User: This site on human Neuralized-like protein 4 (NEURL4) mixes lysines and arginines with hydrophobic side chains and exposed backbone. How does a minibinder suit a surface both charged and greasy?

Target: TLEFLENHGKNILLSNGNRTATRVASYNQGIVVINQPLVPQLLVQVRIDFLNRQWTSSLVLGVITCAPERLNFPASACALKRAAWLLRGRGVFHNGLKICEKFGPNLDTCPEGTILGLRLDSSGGLHLHVNGVDQGVAVPDVPQPCHALVDLYGQCEQVTIVNP

Starting binder: DELERKIEEIIYRAFELVDKGELEEALELIVEAIRLAVENKDEDLLVWAIYIIANIAQELGDPELLEKVLELAEEAYELTKDPDIKWLIEYLEKDL

Modelled complex:
């Protein structure tokens, strides 16, 4: 069963059998990681439950290729120094470098109820899904094993893991 | 250590400034962070700082700066043999 790992950002409260993550303070310290590595045929989906529009930026979605159980998370996913491939706004980032200017929708404007998905294809390509629709390959060859990551940043205050 | 933490903070601050469109200020900070990482012999922070200056150069659209960043990355690769630096060199060379 997919759950968020107990190792998470300091401002996260897990509930609903560790399938719901809530950022209960501030705008950051909201990184959560899915408890199983991505494999072909596994679609990890989260629904945006609550947004606070006072912030300009919203959640960051992506993968990490280092072991997540004992990782010391920084305040924001964008401060992950190594081993991160992130979707943020409309951009794709690797280790802080923007490698794609526009991919998929702008995550900063996704409304409550949006279902965001990540999966690997058989070639190691990372796909984004939005409300069940495959947006294509965001990153063509992600090293494995990797784990899906959500940073409940800024606007995003709650997400829930949902089944496809 | 305290210096390592300071360097990390400078690098992240530079990344945040790119978000705000403050590219010249970001560049000033990241150049200082690189100098400190080299002096402190902190290879992990040097690799990260080089990724951030590459991002800044890309956002500025400055071909002279991109060339200098590539030279810096090549020097760092000779020192570290870090595969993340090799990846970056290959990425930058596609744009030149």
């Amino acid at each position: 069963t997919l759950e968020f790992l107990e190792n998470h950002g300091k401002n996260i409260l897990l509930s609903n059998g560790n399938r719901t993550a809530t950022r209960v303070a501030s705008y950051n310290q909201g990184i959560v990681v899915i408890n199983q590595p991505l494999v072909p045929q596994l679609l990890v989906q989260v629904r945006i439950d609550f947004l606070n529009r006072q912030w300009t930026s919203s959640l960051v979605l992506g993968v990490i290729t280092c072991a997540p159980e004992r990782l010391n998370f920084p305040a924001s996913a964008c401060a992950l120094k190594r081993a991160a491939w992130l979707l943020r706004g409309r951009g794709v980032f690797h280790n802080g470098l923007k490698i794609c200017e526009k991919f998929g929708p702008n995550l900063d404007t996704c409304p409550e109820g949006t279902i965001l998905g990540l999966r690997l294809d058989s070639s190691g390509g990372l796909h984004l899904h939005v409300n069940g629709v495959d947006q294509g390959v965001a990153v063509p060859d992600v090293p494995q094993p990797c784990h899906a990551l959500v940073d409940l940043y800024g606007q995003c205050e709650q997400v829930t893991i949902v089944n496809p | 250590d305290e210096l390592e933490r300071k360097i990390e903070e400078i690098i992240y601050r530079a990344f945040e400034l790119v978000d705000k469109g403050e590219l010249e200020e970001a560049l000033e900070l990241i150049v200082e962070a690189i100098r400190l990482a080299v002096e402190n012999k902190d290879e992990d922070l040097l690799v990260w700082a080089i990724y951030i200056i590459a991002n800044i150069a890309q956002e500025l659209g400055d071909p002279e700066l991109l060339e200098k960043v590539l030279e810096l990355a090549e020097e760092a690769y000779e020192l570290t043999k870090d595969p993340d630096i090799k990846w970056l060199i290959e990425y930058l060379e596609k744009d030149l």

Reply: It must balance charge pairing, packing and hydrogen bonding against the cost of taking polar groups out of water. All structures and binding changes here are computed, not measured.

User: What does the first round, Thr80→Asp in the binder, do?

Reply: It is expected to help, and becomes the current lead. Neither side chain, in helix 4, holds a contact with the target, so the interface doesn't explain the gain.

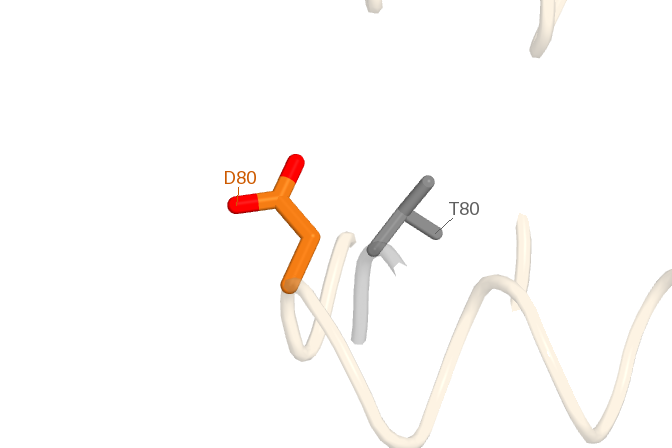
Binder Thr80→Asp, with the old side chain gray and the new orange; target residues, otherwise blue, are too distant to appear. In every panel, a dashed line is a polar contact in that particular model; some don't hold up in repeat predictions, and the text doesn't count them.

User: What about Gln58→His, Asp80→Thr and Asp84→Glu?

Reply: They come out behind in the prediction and are dropped. In helix 3, histidine loses Gln58's hydrogen bond to the backbone of target Lys98. In helix 5, Glu84 trades a salt bridge with target Arg82 for hydrogen bonds to the target's His94, Asn95 and Ala83 backbone. The earlier gain at position 80 is also undone, so no single mutation can be blamed.

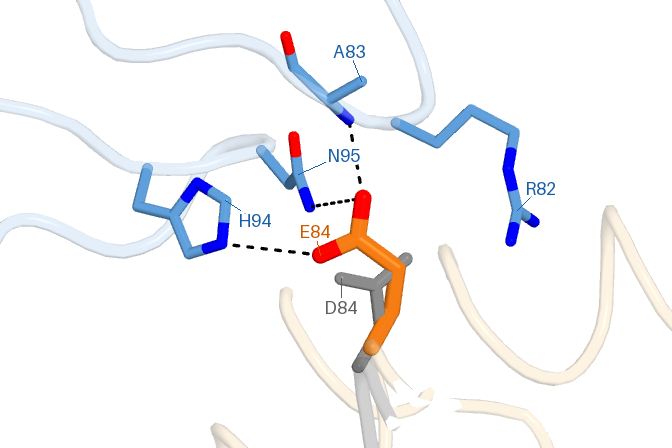
Binder Asp84→Glu beside target Arg82, Ala83, His94 and Asn95.

User: And Tyr51→His, Asp82→Trp and Trp87→Ile?

Reply: These are expected to reduce affinity sharply, so the lead stays. Binder Tyr51 lies against target His94, Asn95 and Leu97, binder Trp87 against target Trp85 and His94, and binder Asp82 pairs with target Arg82. The variant cannot be placed reliably, but shrinking the aromatics and removing the charge plausibly weakens this patch.

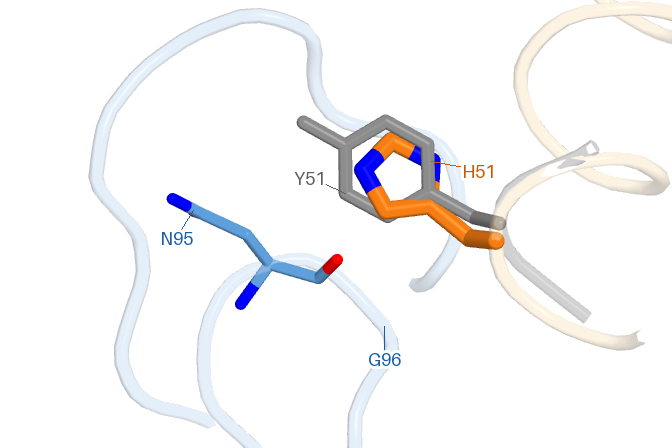
Binder Tyr51→His near target Asn95 and Gly96, with the old binder overlaid on the new pose.

User: How do Tyr51→Ile, Ile52→Leu, Asp84→Gln and Trp87→Met fare?

Reply: They fall far behind in the prediction and are discarded. They remove both aromatic rings and the charge that pairs Asp84 with target Arg82, and reshape a side chain resting on target Gly96. The new binding arrangement is too uncertain to interpret.

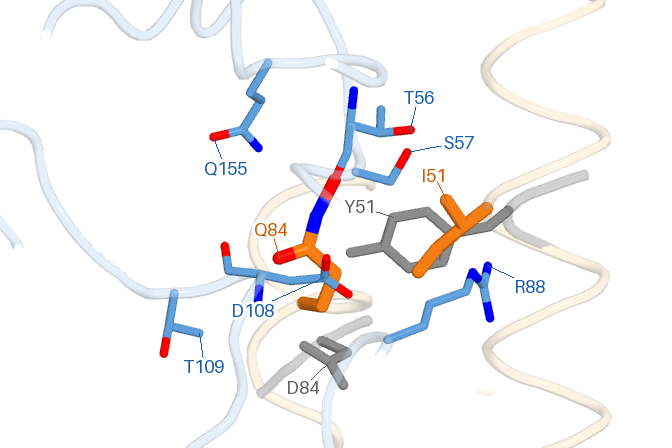
Binder Asp84→Gln and Tyr51→Ile, with the old binder overlaid on the new pose, near target Thr56, Ser57, Arg88 and Asp108.

User: What about Leu3→Lys, Asp80→Thr, Asp84→Glu and Leu96→Lys?

Reply: This set is expected to help slightly, and becomes the current lead. Binder positions 3, 80 and 96 make no lasting target contact. Glu84 again swaps its salt bridge for hydrogen bonds, and binder Tyr51 gains one to target His94, though binder Val47 leaves target Arg82. Glutamate's extra reach may suit this polar patch. The second round shared the mutations at 80 and 84, so His58 may have hurt there, or the lysines may help here.

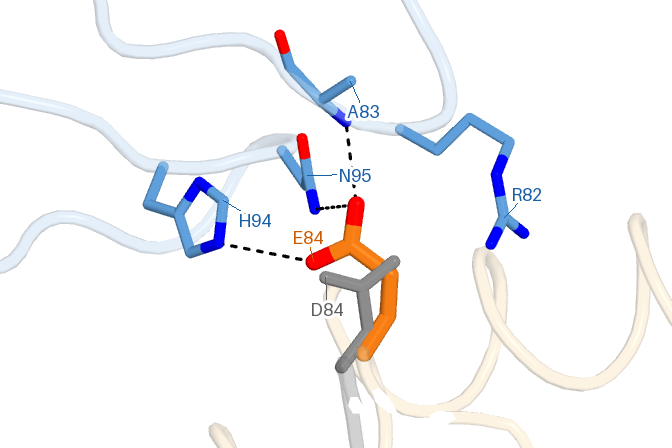
Binder Asp84→Glu among target Arg82, Ala83, His94 and Asn95.

User: And Lys20→Glu, Asn55→Glu and Glu84→Asn?

Reply: They are expected to hurt badly and are not kept. Asn55, in helix 3, hydrogen-bonds to the backbone of target Gly96 and Lys98, whereas glutamate keeps only the latter bond, perhaps because its side chain cannot donate a hydrogen. The shorter Asn84 reaches only target Asn95, and binder Tyr51 loses its bond to target His94. Position 20 is outside the interface, so the thinner hydrogen-bond network is the likelier cause.

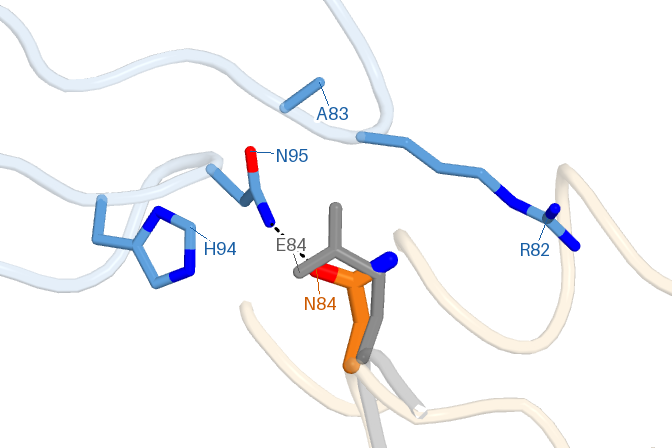
Binder Glu84→Asn with target Arg82, Ala83, His94 and Asn95.

User: What do Val18→Ser, Leu79→Arg and Lys81→Asp in the binder do?

Reply: Predicted affinity is essentially unchanged, and the lead stands. None of these positions engages the target. Shifts elsewhere may cancel: binder Tyr12 gains a hydrogen bond to target Ser76, for example, while binder Asp44 loses its salt bridge to target Arg82.

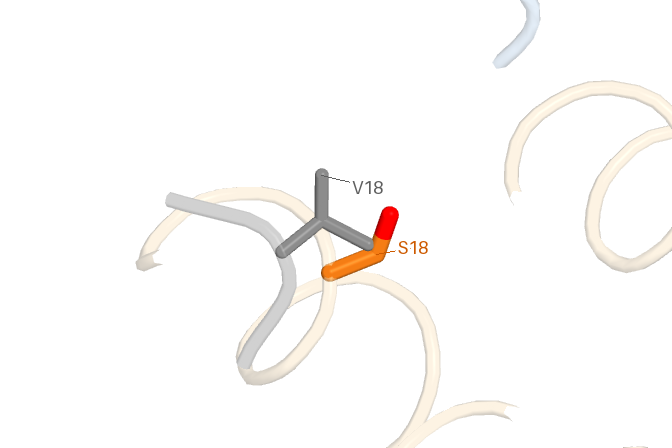
Binder Val18→Ser, with no target residue near enough to draw.

User: How about Lys3→Leu, Glu8→Gln and Lys96→Leu?

Reply: They come out about level in the prediction and are not adopted. The restored leucines stay clear of the target. In helix 1, Gln8 gives up Glu8's salt bridge to target Lys81, suggesting that this pair contributes little.

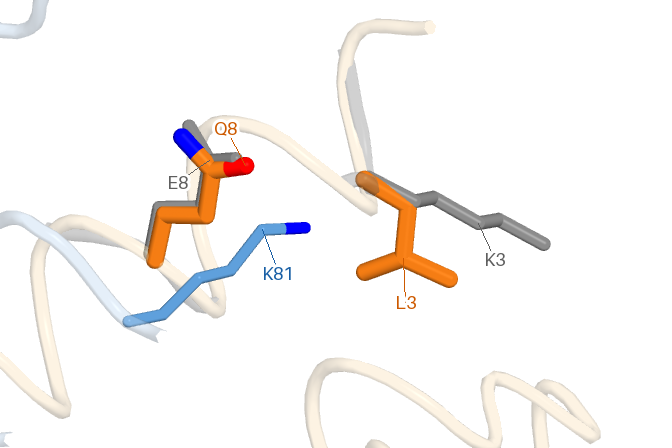
Binder Glu8→Gln and Lys3→Leu, shown with target Lys81.

User: And Lys3→Leu and Lys96→Leu with Phe15→Leu?

Reply: That is expected to reduce affinity greatly, so the lead holds. Phe15, in helix 1, nestles among target Cys78, Arg88, Phe93 and Gly96, and leucine keeps none of those contacts. Binder Ile52 and Asn55 also lose interactions with target Gly96. Since the other mutations appeared harmless in the previous round, losing the broad ring is probably responsible.

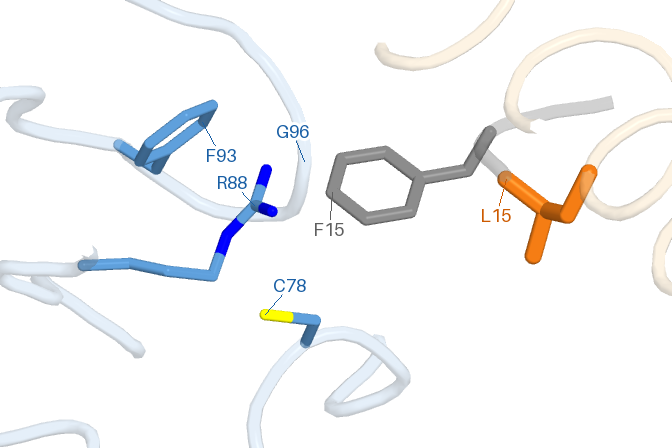
Binder Phe15→Leu beside target Cys78, Arg88, Phe93 and Gly96.

User: What does Gln58→Glu do alone?

Reply: It is expected to hurt slightly and is left out. Glutamine hydrogen-bonds to the backbone of target Lys98, while glutamate only grazes that residue and Leu97. Other contacts shift too, but this spot seems to prefer an amide, which can donate a hydrogen bond, despite the nearby positive charge.

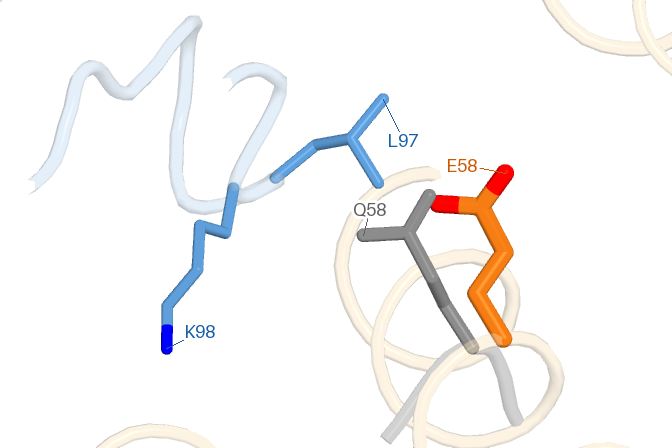
Binder Gln58→Glu next to target Leu97 and Lys98.

User: What about Lys20→Glu, Glu59→Ala and Leu79→Arg?

Reply: These come out slightly ahead in the prediction and carry forward in the current lead. Only Glu59, in helix 3, contacted the target, pairing with its Lys98 while sitting near its Glu101. Alanine removes both attraction and repulsion. That trade may be favorable, though the other mutations could contribute.

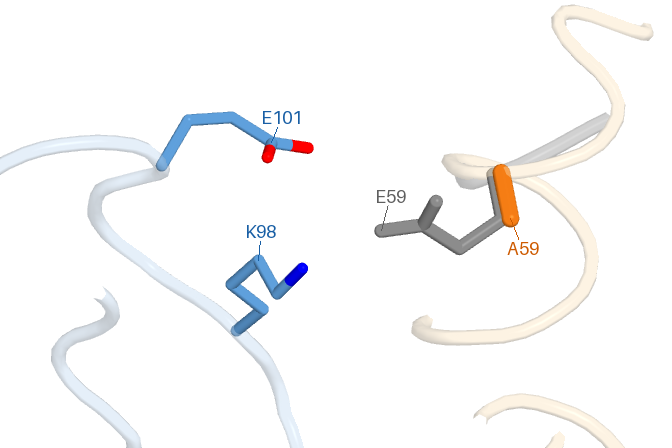
Binder Glu59→Ala with target Lys98 and Glu101.

User: And Tyr12→Phe with Trp87→Phe?

Reply: The pair lands far behind in the prediction and is set aside. Phe12 still meets target Cys78 and Ala79, and Phe87 still meets target Trp85 and His94, so direct contacts explain little. Elsewhere, binder Leu45, Tyr51 and Glu84 lose interactions with target Lys81, His94 and Arg82, respectively. The smaller side chains may seat the binder differently, but their effects cannot be separated.

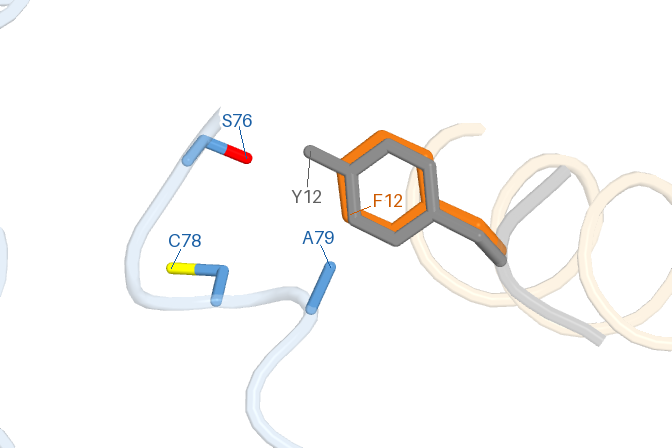
Binder Tyr12→Phe near target Ser76, Cys78 and Ala79.

User: How do Trp48→Asp and Glu84→Met fare?

Reply: They are expected to hurt severely, leaving the lead in place. Trp48, in helix 3, covers target Ala79 and Lys81 and bonds to the backbone of target Asn95. No dependable pose emerges for the variant. Aspartate lacks the large ring and methionine cannot replace Glu84's hydrogen bonds, so either could be costly.

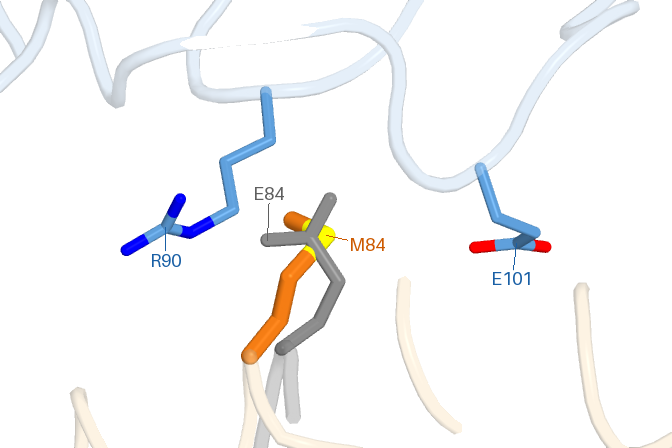
Binder Glu84→Met near target Arg90 and Glu101, with the old binder overlaid on the new pose.

User: What about Val18→Ser, Asp44→Glu and Ala59→Arg?

Reply: The prediction hardly moves, and they are not retained. Asp44, in helix 3, only brushes target Arg82, while the longer glutamate rests against both it and target Lys81. Binder Asn55 loses its bond to target Gly96, possibly offsetting that. Ser18 and Arg59 find no stable partner on the target.

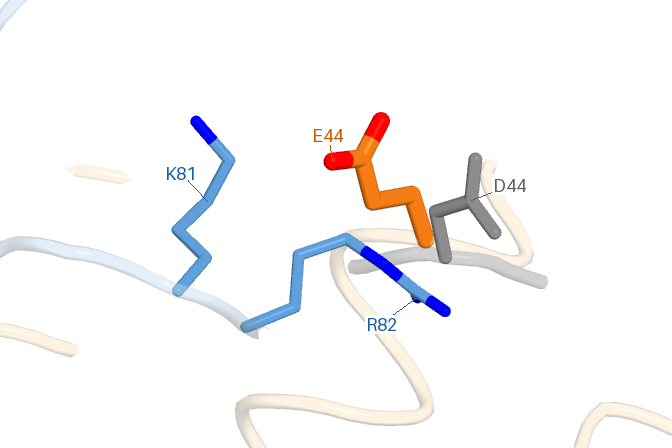
Binder Asp44→Glu beside target Lys81 and Arg82.

User: Which design is best overall, and what does this target want?

Reply: The lead from round eleven, which comes out far ahead of the start in the prediction. It carries Leu3→Lys, Lys20→Glu, Glu59→Ala, Leu79→Arg, Asp84→Glu and Leu96→Lys, and its interface is modelled with confidence.

Final binder: DEKERKIEEIIYRAFELVDEGELEEALELIVEAIRLAVENKDEDLLVWAIYIIANIAQALGDPELLEKVLELAEEAYERTKDPEIKWLIEYLEKDK

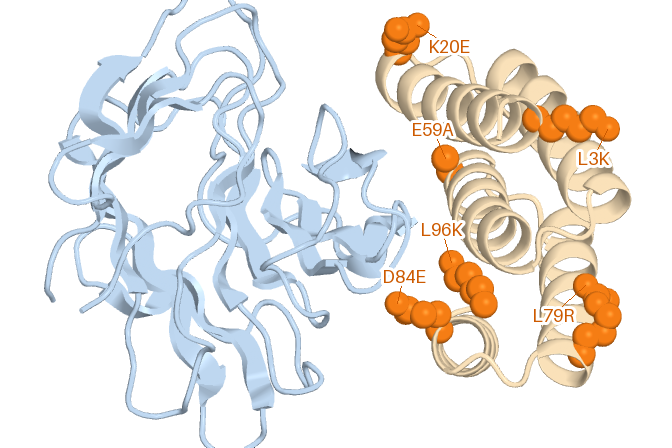
The final complex, with the target pale blue, the binder pale orange and side chains differing from the start as orange spheres.

The predictions favor large aromatics on the binder. The case is clearest for Phe15, while Tyr12, Trp48, Tyr51 and Trp87 are supported only by combined mutations. They also favor the amides Asn55 and Gln58 along the target's backbone at Gly96 and Lys98, and a long acidic Glu84 reaching target Ala83, His94 and Asn95.

Salt bridges seem less uniformly valuable: binder Asp19 and Asp82 keep theirs with target Arg88 and Arg82, but those from binder positions 8 and 59 appear dispensable. The predictions argue against shrinking the aromatics, or turning backbone-binding amides into acids simply because the site is positively charged.